# Shaping a minibinder for a DUF5648 domain-containing protein

Target, a DUF5648 domain-containing protein: MIRIRRSLVLAATLLMSAVTAAAAPSAHARGEHWHNLATWYHWGRQDNFSSVTADDDATARSSGYTWVRGKEAYILVQPTDTRVQKPLILFYNSARGDYMSTATREGIASALSAGYVRKNVQGYIWTYHAPGTVPLYQYWNARRQDNFAAASPEGIASARSAGYRRVRVEGYVTPGSAF

Starting minibinder: DEVAKSIAEFRRVADAGDVAAQVAVFIYNLGLMEKLRKDGSPEARRKLRELEKIHRAYKKAFKKSMR

Structure prediction before any mutation:
């Protein structure tokens, strides 16, 4: 809480009063710090898969997933402030045929207790509702045994129309409309 | 005013090369632009257009490394 409040104020204060000696517009921020979170779907498994890394994409393609949307969100490739940013972690349960992305203690505990295996860190998301970010919601469908992470209007509408229930906020992400 | 200050900070943190500050600026301005869109008044729309100009430059720079 204090870190969240200080981070918002610090970011605004730092933005308004940052000390700079650098010259030239060529110092513009590099784009290597964000990557899109994409949604794939497997019709046979009835599984929604959130991909970020090249390995995630390769897994989706080789496992028979179909690309659904490329801009579910944007997430950080590396953290820029570990006090307020946390890893998004991919888990897999072969019995369920379910890939699950989670960034909360509750989501991790749920995955481990249900027999998911940790695969990899996909990137980093905010721990709090930073200005301009949107929640990454975890949706669950018991019949499908599918965890579905969504942050876009389209993803949220898809989860709701397909009978998923919202079970938590995993964290906060840059919206797909940001880029 | 809040928009003018944000534009000035965009330029200053770009010159500094401080990636953490640049990320903070970027997401702060996403929030400010959303606030202005929700307002929707003619003045808010004019301010939004000004902010979008500099935000677009940052967006382009950040997007270059995305896949």
């Amino acid at each position: 809480m204090i870190r969240i409040r200080r981070s918002l104020v610090l970011a605004a204060t730092l933005l308004m009063s940052a000390v700079t000696a650098a010259a030239a517009p060529s110092a513009h921020a590099r784009g290597e710090h964000w990557h899109n979170l994409a949604t794939w779907y497997h019709w046979g498994r009835q599984d929604n898969f959130s991909s970020v890394t090249a390995d995630d994409d390769a897994t989706a393609r080789s496992s028979g997933y179909t690309w659904v949307r490329g801009k579910e969100a944007y997430i950080l490739v590396q953290p820029t402030d570990t006090r307020v940013q946390k890893p998004l972690i991919l888990f897999y349960n072969s019995a369920r045929g379910d890939y699950m992305s989670t960034a909360t203690r509750e989501g991790i505990a749920s995955a481990l207790s249900a027999g998911y295996v940790r695969k990899n860190v996909q990137g980093y998301i905010w721990t709090y509702h930073a200005p301009g970010t949107v929640p990454l919601y975890q949706y669950w469908n018991a019949r499908r045994q599918d965890n579905f992470a969504a942050a876009s209007p389209e993803g949220i509408a898809s989860a709701r129309s397909a009978g998923y229930r919202r079970v938590r906020v995993e964290g906060y992400v840059t919206p797909g409309s940001a880029f | 005013d809040e928009v003018a200050k944000s534009i000035a900070e965009f330029r200053r943190v770009a010159d500094a090369g401080d990636v953490a500050a640049q990320v903070a600026v970027f997401i702060y301005n996403l929030g400010l632009m959303e606030k202005l869109r929700k307002d929707g008044s003619p003045e808010a729309r004019r301010k939004l257009r000004e902010l979008e100009k500099i935000h677009r430059a940052y967006k382009k720079a950040f997007k270059k490394s995305m896949r």

All structures here are computer models, and the binding effects are predicted from them rather than measured.

## The second helix and the tail

The first mutant changes the binder's arginine 12 to lysine, isoleucine 27 to proline and tyrosine 58 to phenylalanine. Ile27, in helix 2, rests against target Trp34, Trp126 and Ala130. Arg12, in helix 1, grazes target Leu15 and Met16, while Tyr58, in helix 3, has no lasting contact. What is the consequence for binding?

Result: Predicted binding is about the same, so the start remains the running best. Pro27 keeps only Trp126, and Lys12 and Phe58 have no steady partner. The binder shifts, and new contacts, including a hydrogen bond from its Tyr28 to target Tyr128, may offset the lost packing.

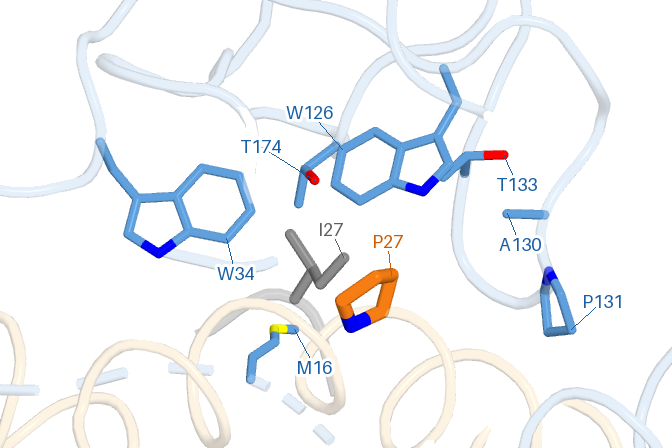
Isoleucine 27 to proline, with the old side chain gray, the new one orange and target residues, including Trp34, Trp126 and Ala130, blue. Dashes in these pictures mark polar contacts in a single prediction; some don't hold up in repeat predictions, and the text doesn't count them.

Binder Val23, in helix 2, nestles against target Trp34, Leu76 and Trp126, and Met66, in the tail loop, meets target Trp34, Tyr74 and Phe179. Does changing valine 23 to alanine and methionine 66 to proline reduce affinity?

Result: Yes, predicted affinity falls sharply, and no reliable pose emerges. Alanine may underfill the hydrophobic patch and proline may constrain the tail, but their effects cannot be separated.

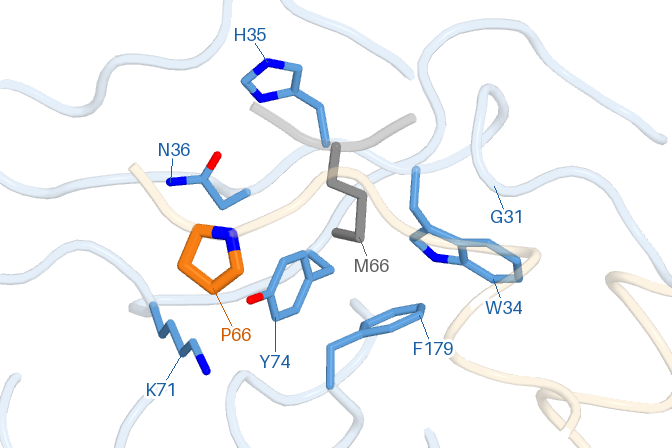
Methionine 66 to proline, laid onto the earlier pose near target Trp34, Tyr74 and Phe179.

## The first helix and the interface rim

In the binder's first helix, Glu9 brushes target Leu15, and Arg12 brushes target Leu15 and Met16. Gain, loss or no change from glutamate 9 to aspartate with arginine 12 to glycine?

Result: Essentially no predicted change. The pose moves, and neither new residue holds a contact, suggesting that those light touches contribute little.

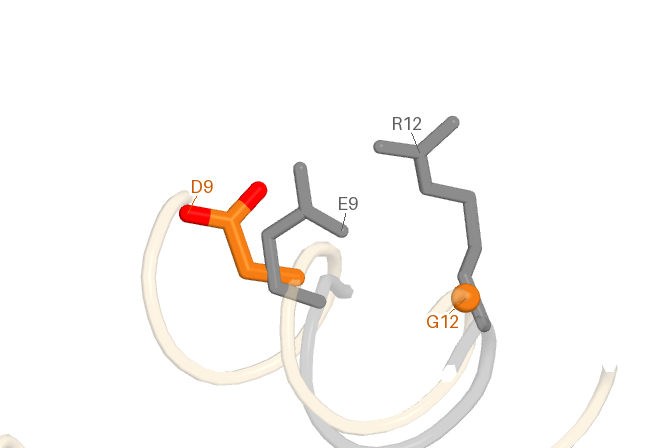
Glutamate 9 to aspartate and arginine 12 to glycine, with no target residue near enough to draw.

The next mutant changes glutamate 9 to valine and phenylalanine 62 to leucine. Glu9 only skims the target, but Phe62, in the tail, lies against target His33, Trp34 and Phe179. What happens to binding?

Result: Modelled binding is roughly unaltered. In a shifted pose, Val9 has no steady partner and Leu62 retains only Trp34. A smaller hydrophobic side chain seems sufficient at position 62.

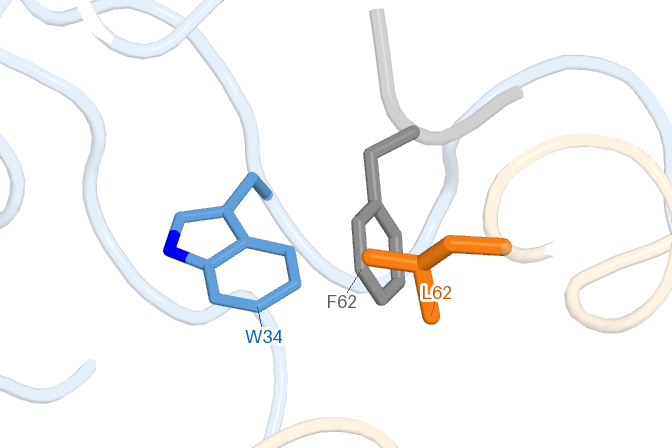
Phenylalanine 62 to leucine beside target Trp34.

## Around the target's aromatic patch

Binder Ile27 and Phe62 both lean on target Trp34 and its neighbours, while Ser65, in the tail, touches target Glu32. Does changing isoleucine 27 to tryptophan, phenylalanine 62 to tryptophan and serine 65 to lysine reduce affinity?

Result: Yes, computed affinity drops steeply, and the binder cannot be placed with confidence. The bulky indole rings may crowd Trp34, although the lysine could also contribute.

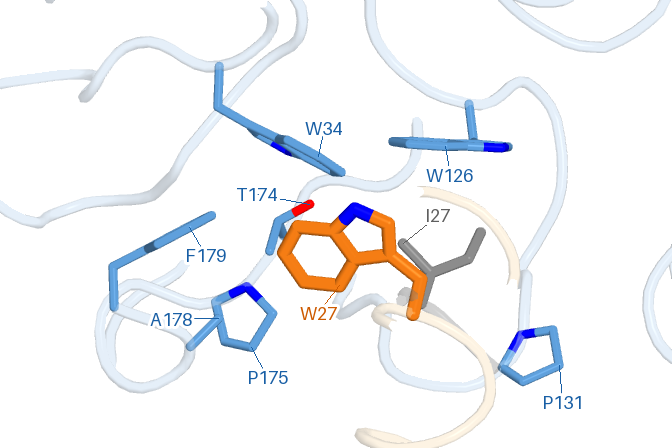
Isoleucine 27 to tryptophan, laid onto the earlier pose near target Trp34, Trp126 and Pro131.

Binder Leu30, in helix 2, sits against target Gly132 and Ala178, whereas Val13, in helix 1, has no regular partner. Gain, loss or no change from valine 13 to serine with leucine 30 to arginine?

Result: A predicted loss, with no dependable pose. Glycine and alanine offer a small, uncharged surface that probably suits a long, charged arginine poorly. Serine might also destabilise the first helix.

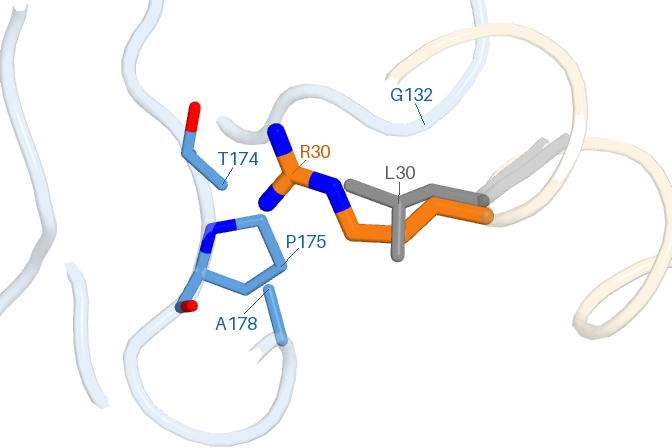
Leucine 30 to arginine, laid onto the earlier pose near target Gly132 and Ala178.

Now the binder's aspartate 15 changes to tyrosine and its serine 65 to tyrosine. Asp15, in helix 1, makes no persistent contact, and Ser65 meets target Glu32. How does binding respond?

Result: Predicted binding stays about level, and the start is still the running best. Tyr15 grazes target Leu14, Tyr65 lies on target Arg30 and Gly31, and in the shifted pose binder Arg67 forms a salt bridge with target Asp57. The contacts do not explain why these additions bring no clear benefit.

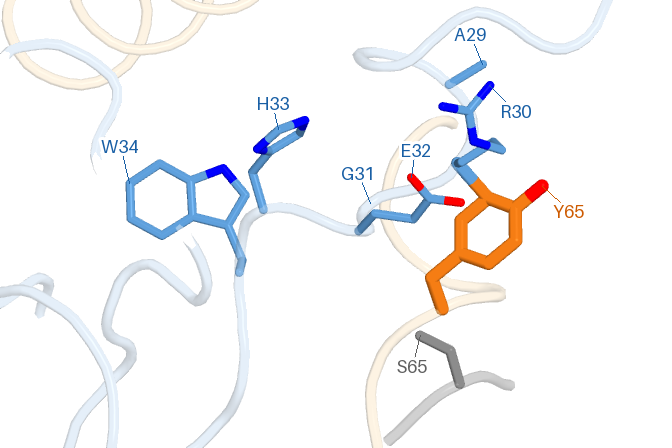
Serine 65 to tyrosine near target Arg30, Gly31 and Glu32.

In helix 2, binder Gln22 has no stable contact, while Leu30 covers target Gly132 and Ala178. Does changing glutamine 22 to methionine and leucine 30 to isoleucine reduce affinity?

Result: No, it raises predicted affinity, and both mutations enter the running best. Met22 has no steady partner either, Ile30 covers the same residues, and binder Phe62 loses target Phe179 as the pose adjusts. These contacts do not account for the improvement.

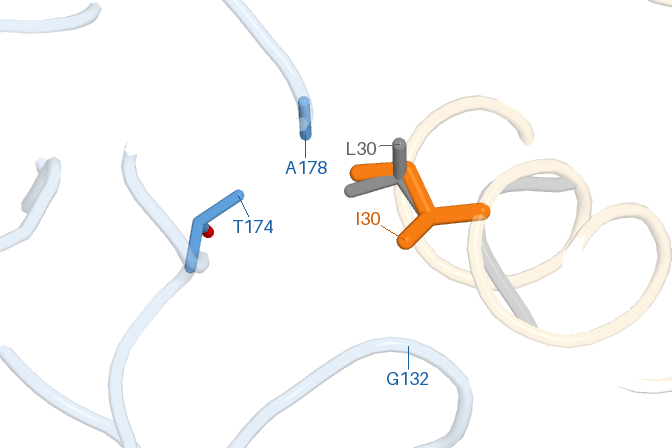
Leucine 30 to isoleucine near target Gly132, Thr174 and Ala178.

In this running best, Phe26 of helix 2 presses on target Trp34 and Phe179, and binder Met66 touches target Tyr74. Gain, loss or no change from phenylalanine 26 to leucine with methionine 66 to valine?

Result: A large predicted loss, without a trustworthy pose. Leucine may be unable to replace a flat ring among the target's aromatic side chains, though the shorter, branched valine could share the blame.

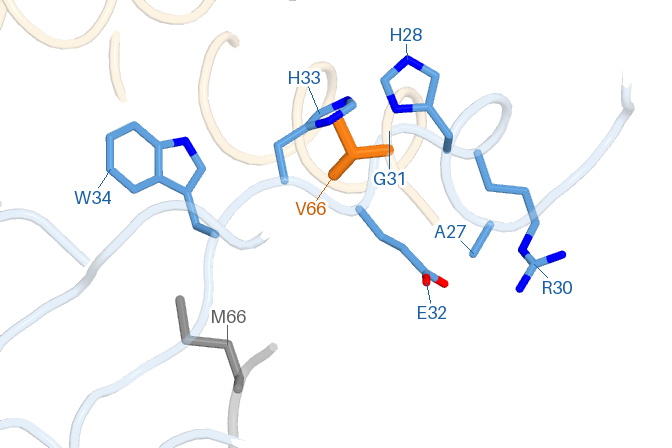
Methionine 66 to valine, laid onto the earlier pose near target Glu32, His33 and Trp34.

Another mutant changes phenylalanine 26 to serine and alanine 61 to glycine. Phe26 again starts against target Trp34 and Phe179, while Ala61, in helix 3, has no lasting contact. What follows for binding?

Result: Predicted binding is greatly reduced, and the binder's placement is uncertain. Glycine may loosen the helix, but both mutants lacking Phe26 fare badly, which suggests that its ring matters.

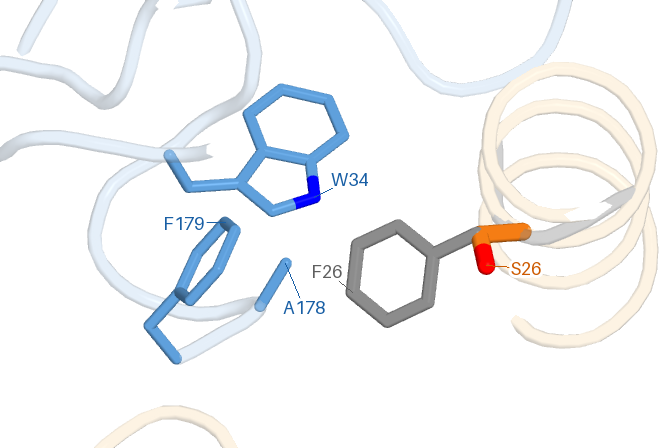
Phenylalanine 26 to serine, laid onto the earlier pose near target Trp34, Ala178 and Phe179.

## The tail along the target's strands

Binder Ile30 contacts target Gly132 and Ala178, and Lys64, in the tail, just reaches target Trp34. The binder's terminal Arg67 hydrogen-bonds to target Ser51 and Val52, rests on Trp67 and forms a salt bridge with Asp57. Does changing isoleucine 30 to leucine, lysine 64 to tyrosine and arginine 67 to phenylalanine reduce affinity?

Result: No, modelled affinity rises, and this mutant becomes the running best. Leu30 keeps the same partners, Phe67 makes only glancing contacts, and Tyr64 settles against target Trp34, Tyr74 and Phe179. That aromatic packing plausibly outweighs the lost polar bonds, although no mutant tests it alone.

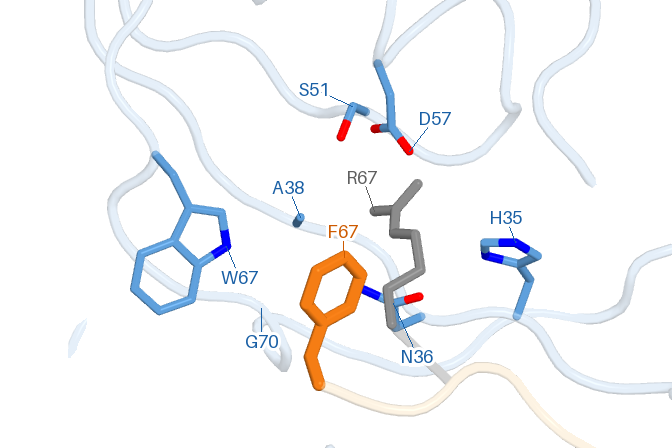
Arginine 67 to phenylalanine near target Asn36, Asp57 and Trp67.

Binder Met66 now has no steady partner, and Phe67 only skims target Asn36, Trp67, Gly70 and Lys71. Gain, loss or no change from methionine 66 to glutamine with phenylalanine 67 to arginine?

Result: A predicted gain, and both mutations are carried forward. Gln66 brushes target Tyr74. Arg67 hydrogen-bonds to target Asn36 and the Val52 backbone, lies against Trp67 and restores the salt bridge with Asp57. Arginine probably suits this polar, acidic site because it supplies the charge and hydrogen-bond donors that phenylalanine lacks, though glutamine may help too.

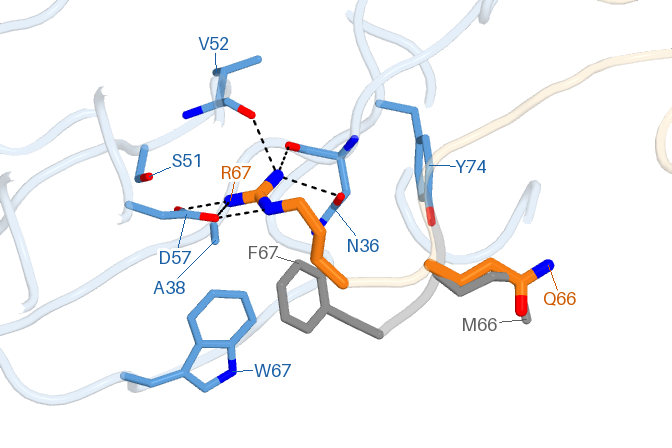
Phenylalanine 67 to arginine and methionine 66 to glutamine near target Asn36, Val52, Asp57 and Tyr74.

Binder Lys63 now lies along target Arg30, Glu32 and His33, hydrogen-bonding to the Arg30 backbone while its own backbone pairs with His33 and Trp34. Binder Arg67 holds the site around target Asp57. What do lysine 63 to tyrosine and arginine 67 to serine mean for binding?

Result: Computed binding is much weaker. The binder takes a different pose, with Tyr63 on target Phe179 and Ser67 lacking a stable contact. Replacing both polar anchors together probably unseats the tail.

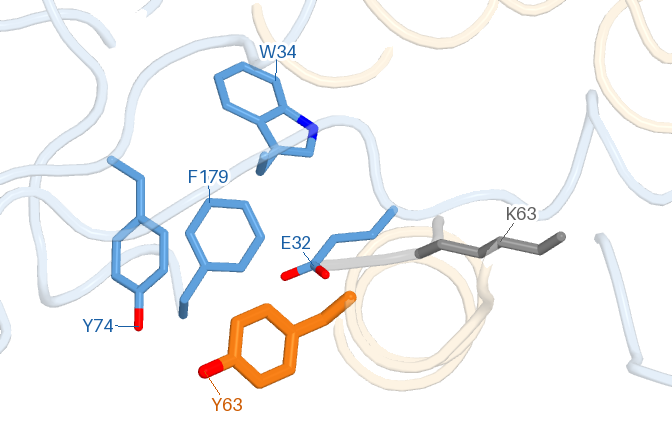
Lysine 63 to tyrosine near target Glu32, Trp34, Tyr74 and Phe179.

## The faces of the second and third helices

In helix 2, binder Ala20 touches target Thr80, and Val23 fits among target Trp34, Leu76, Thr80 and Trp126. Does changing alanine 20 to lysine and valine 23 to alanine reduce affinity?

Result: Yes, predicted affinity is far lower. Lys20 reaches target Val19 and Thr80, but Ala23 keeps only Thr80, and the shifted binder loses some contacts in helix 3 and the tail. Lost hydrophobic packing is the likely cause, consistent with the earlier Ala23 mutant, although neither isolates that mutation.

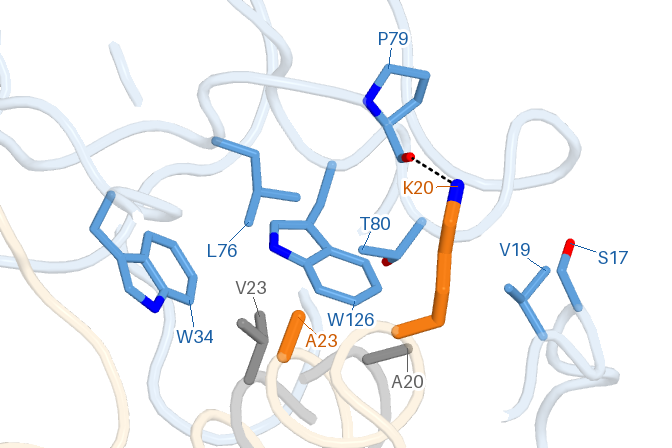
Valine 23 to alanine and alanine 20 to lysine near target Trp34, Leu76, Thr80 and Trp126.

Binder Lys59, in helix 3, rests on target Phe179 and hydrogen-bonds to its backbone, while binder Phe62 meets target His33 and Trp34. Gain, loss or no change from lysine 59 to glutamate with phenylalanine 62 to leucine?

Result: A large predicted loss. Leu62 keeps the same partners, while Glu59 still touches Phe179 but loses the hydrogen bond. Since Leu62 is tolerated in an earlier mutant, glutamate is the likelier cause. Phe179 ends the target chain, and its terminal carboxylate may repel another negative charge.

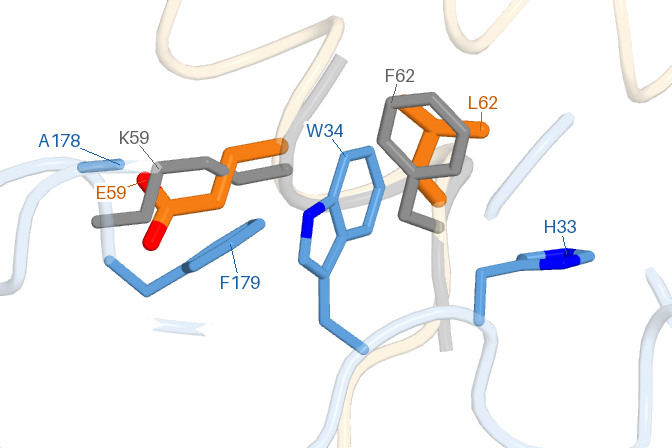
Phenylalanine 62 to leucine and lysine 59 to glutamate near target His33, Trp34 and Phe179.

## The interface as a whole

The best design overall is the mutant that introduces Gln66 and restores Arg67: DEVAKSIAEFRRVADAGDVAAMVAVFIYNLGLMEKLRKDGSPEARRKLRELEKIHRAYKKAFKYSQR

It differs from the start by glutamine 22 to methionine, lysine 64 to tyrosine and methionine 66 to glutamine. Its predicted binding is far better, and its interface is modelled with confidence.

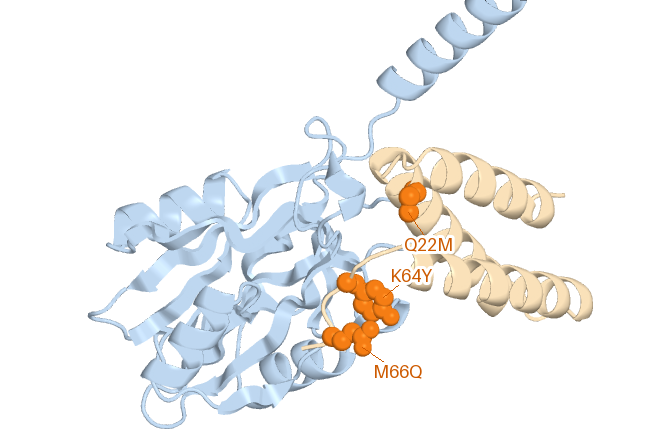
The final complex, with the target pale blue, the binder pale orange and side chains that differ from the start as orange spheres.

The predictions favor a hydrophobic face on binder helix 2: valine at 23 against target Trp34, Leu76 and Trp126, phenylalanine at 26 against Trp34 and Phe179, and leucine or isoleucine at 30 over Gly132 and Ala178. Binder Tyr64 extends the aromatic packing, while position 62 appears to accept phenylalanine or leucine.

Around this core they favor positive side chains that donate hydrogen bonds: binder Lys59 at the target's C-terminus, Lys63 along the target loop from Arg30 to His33, and Arg67 beside target Asp57. Binder positions 9, 12 and 15 seem to matter little.

Because the mutations come in groups, the cautions are inferences. The predictions argue against shrinking binder Val23 or Phe26, placing tryptophans at both 27 and 62, putting arginine at 30 or an acid at 59, and giving up Lys63 and Arg67 together.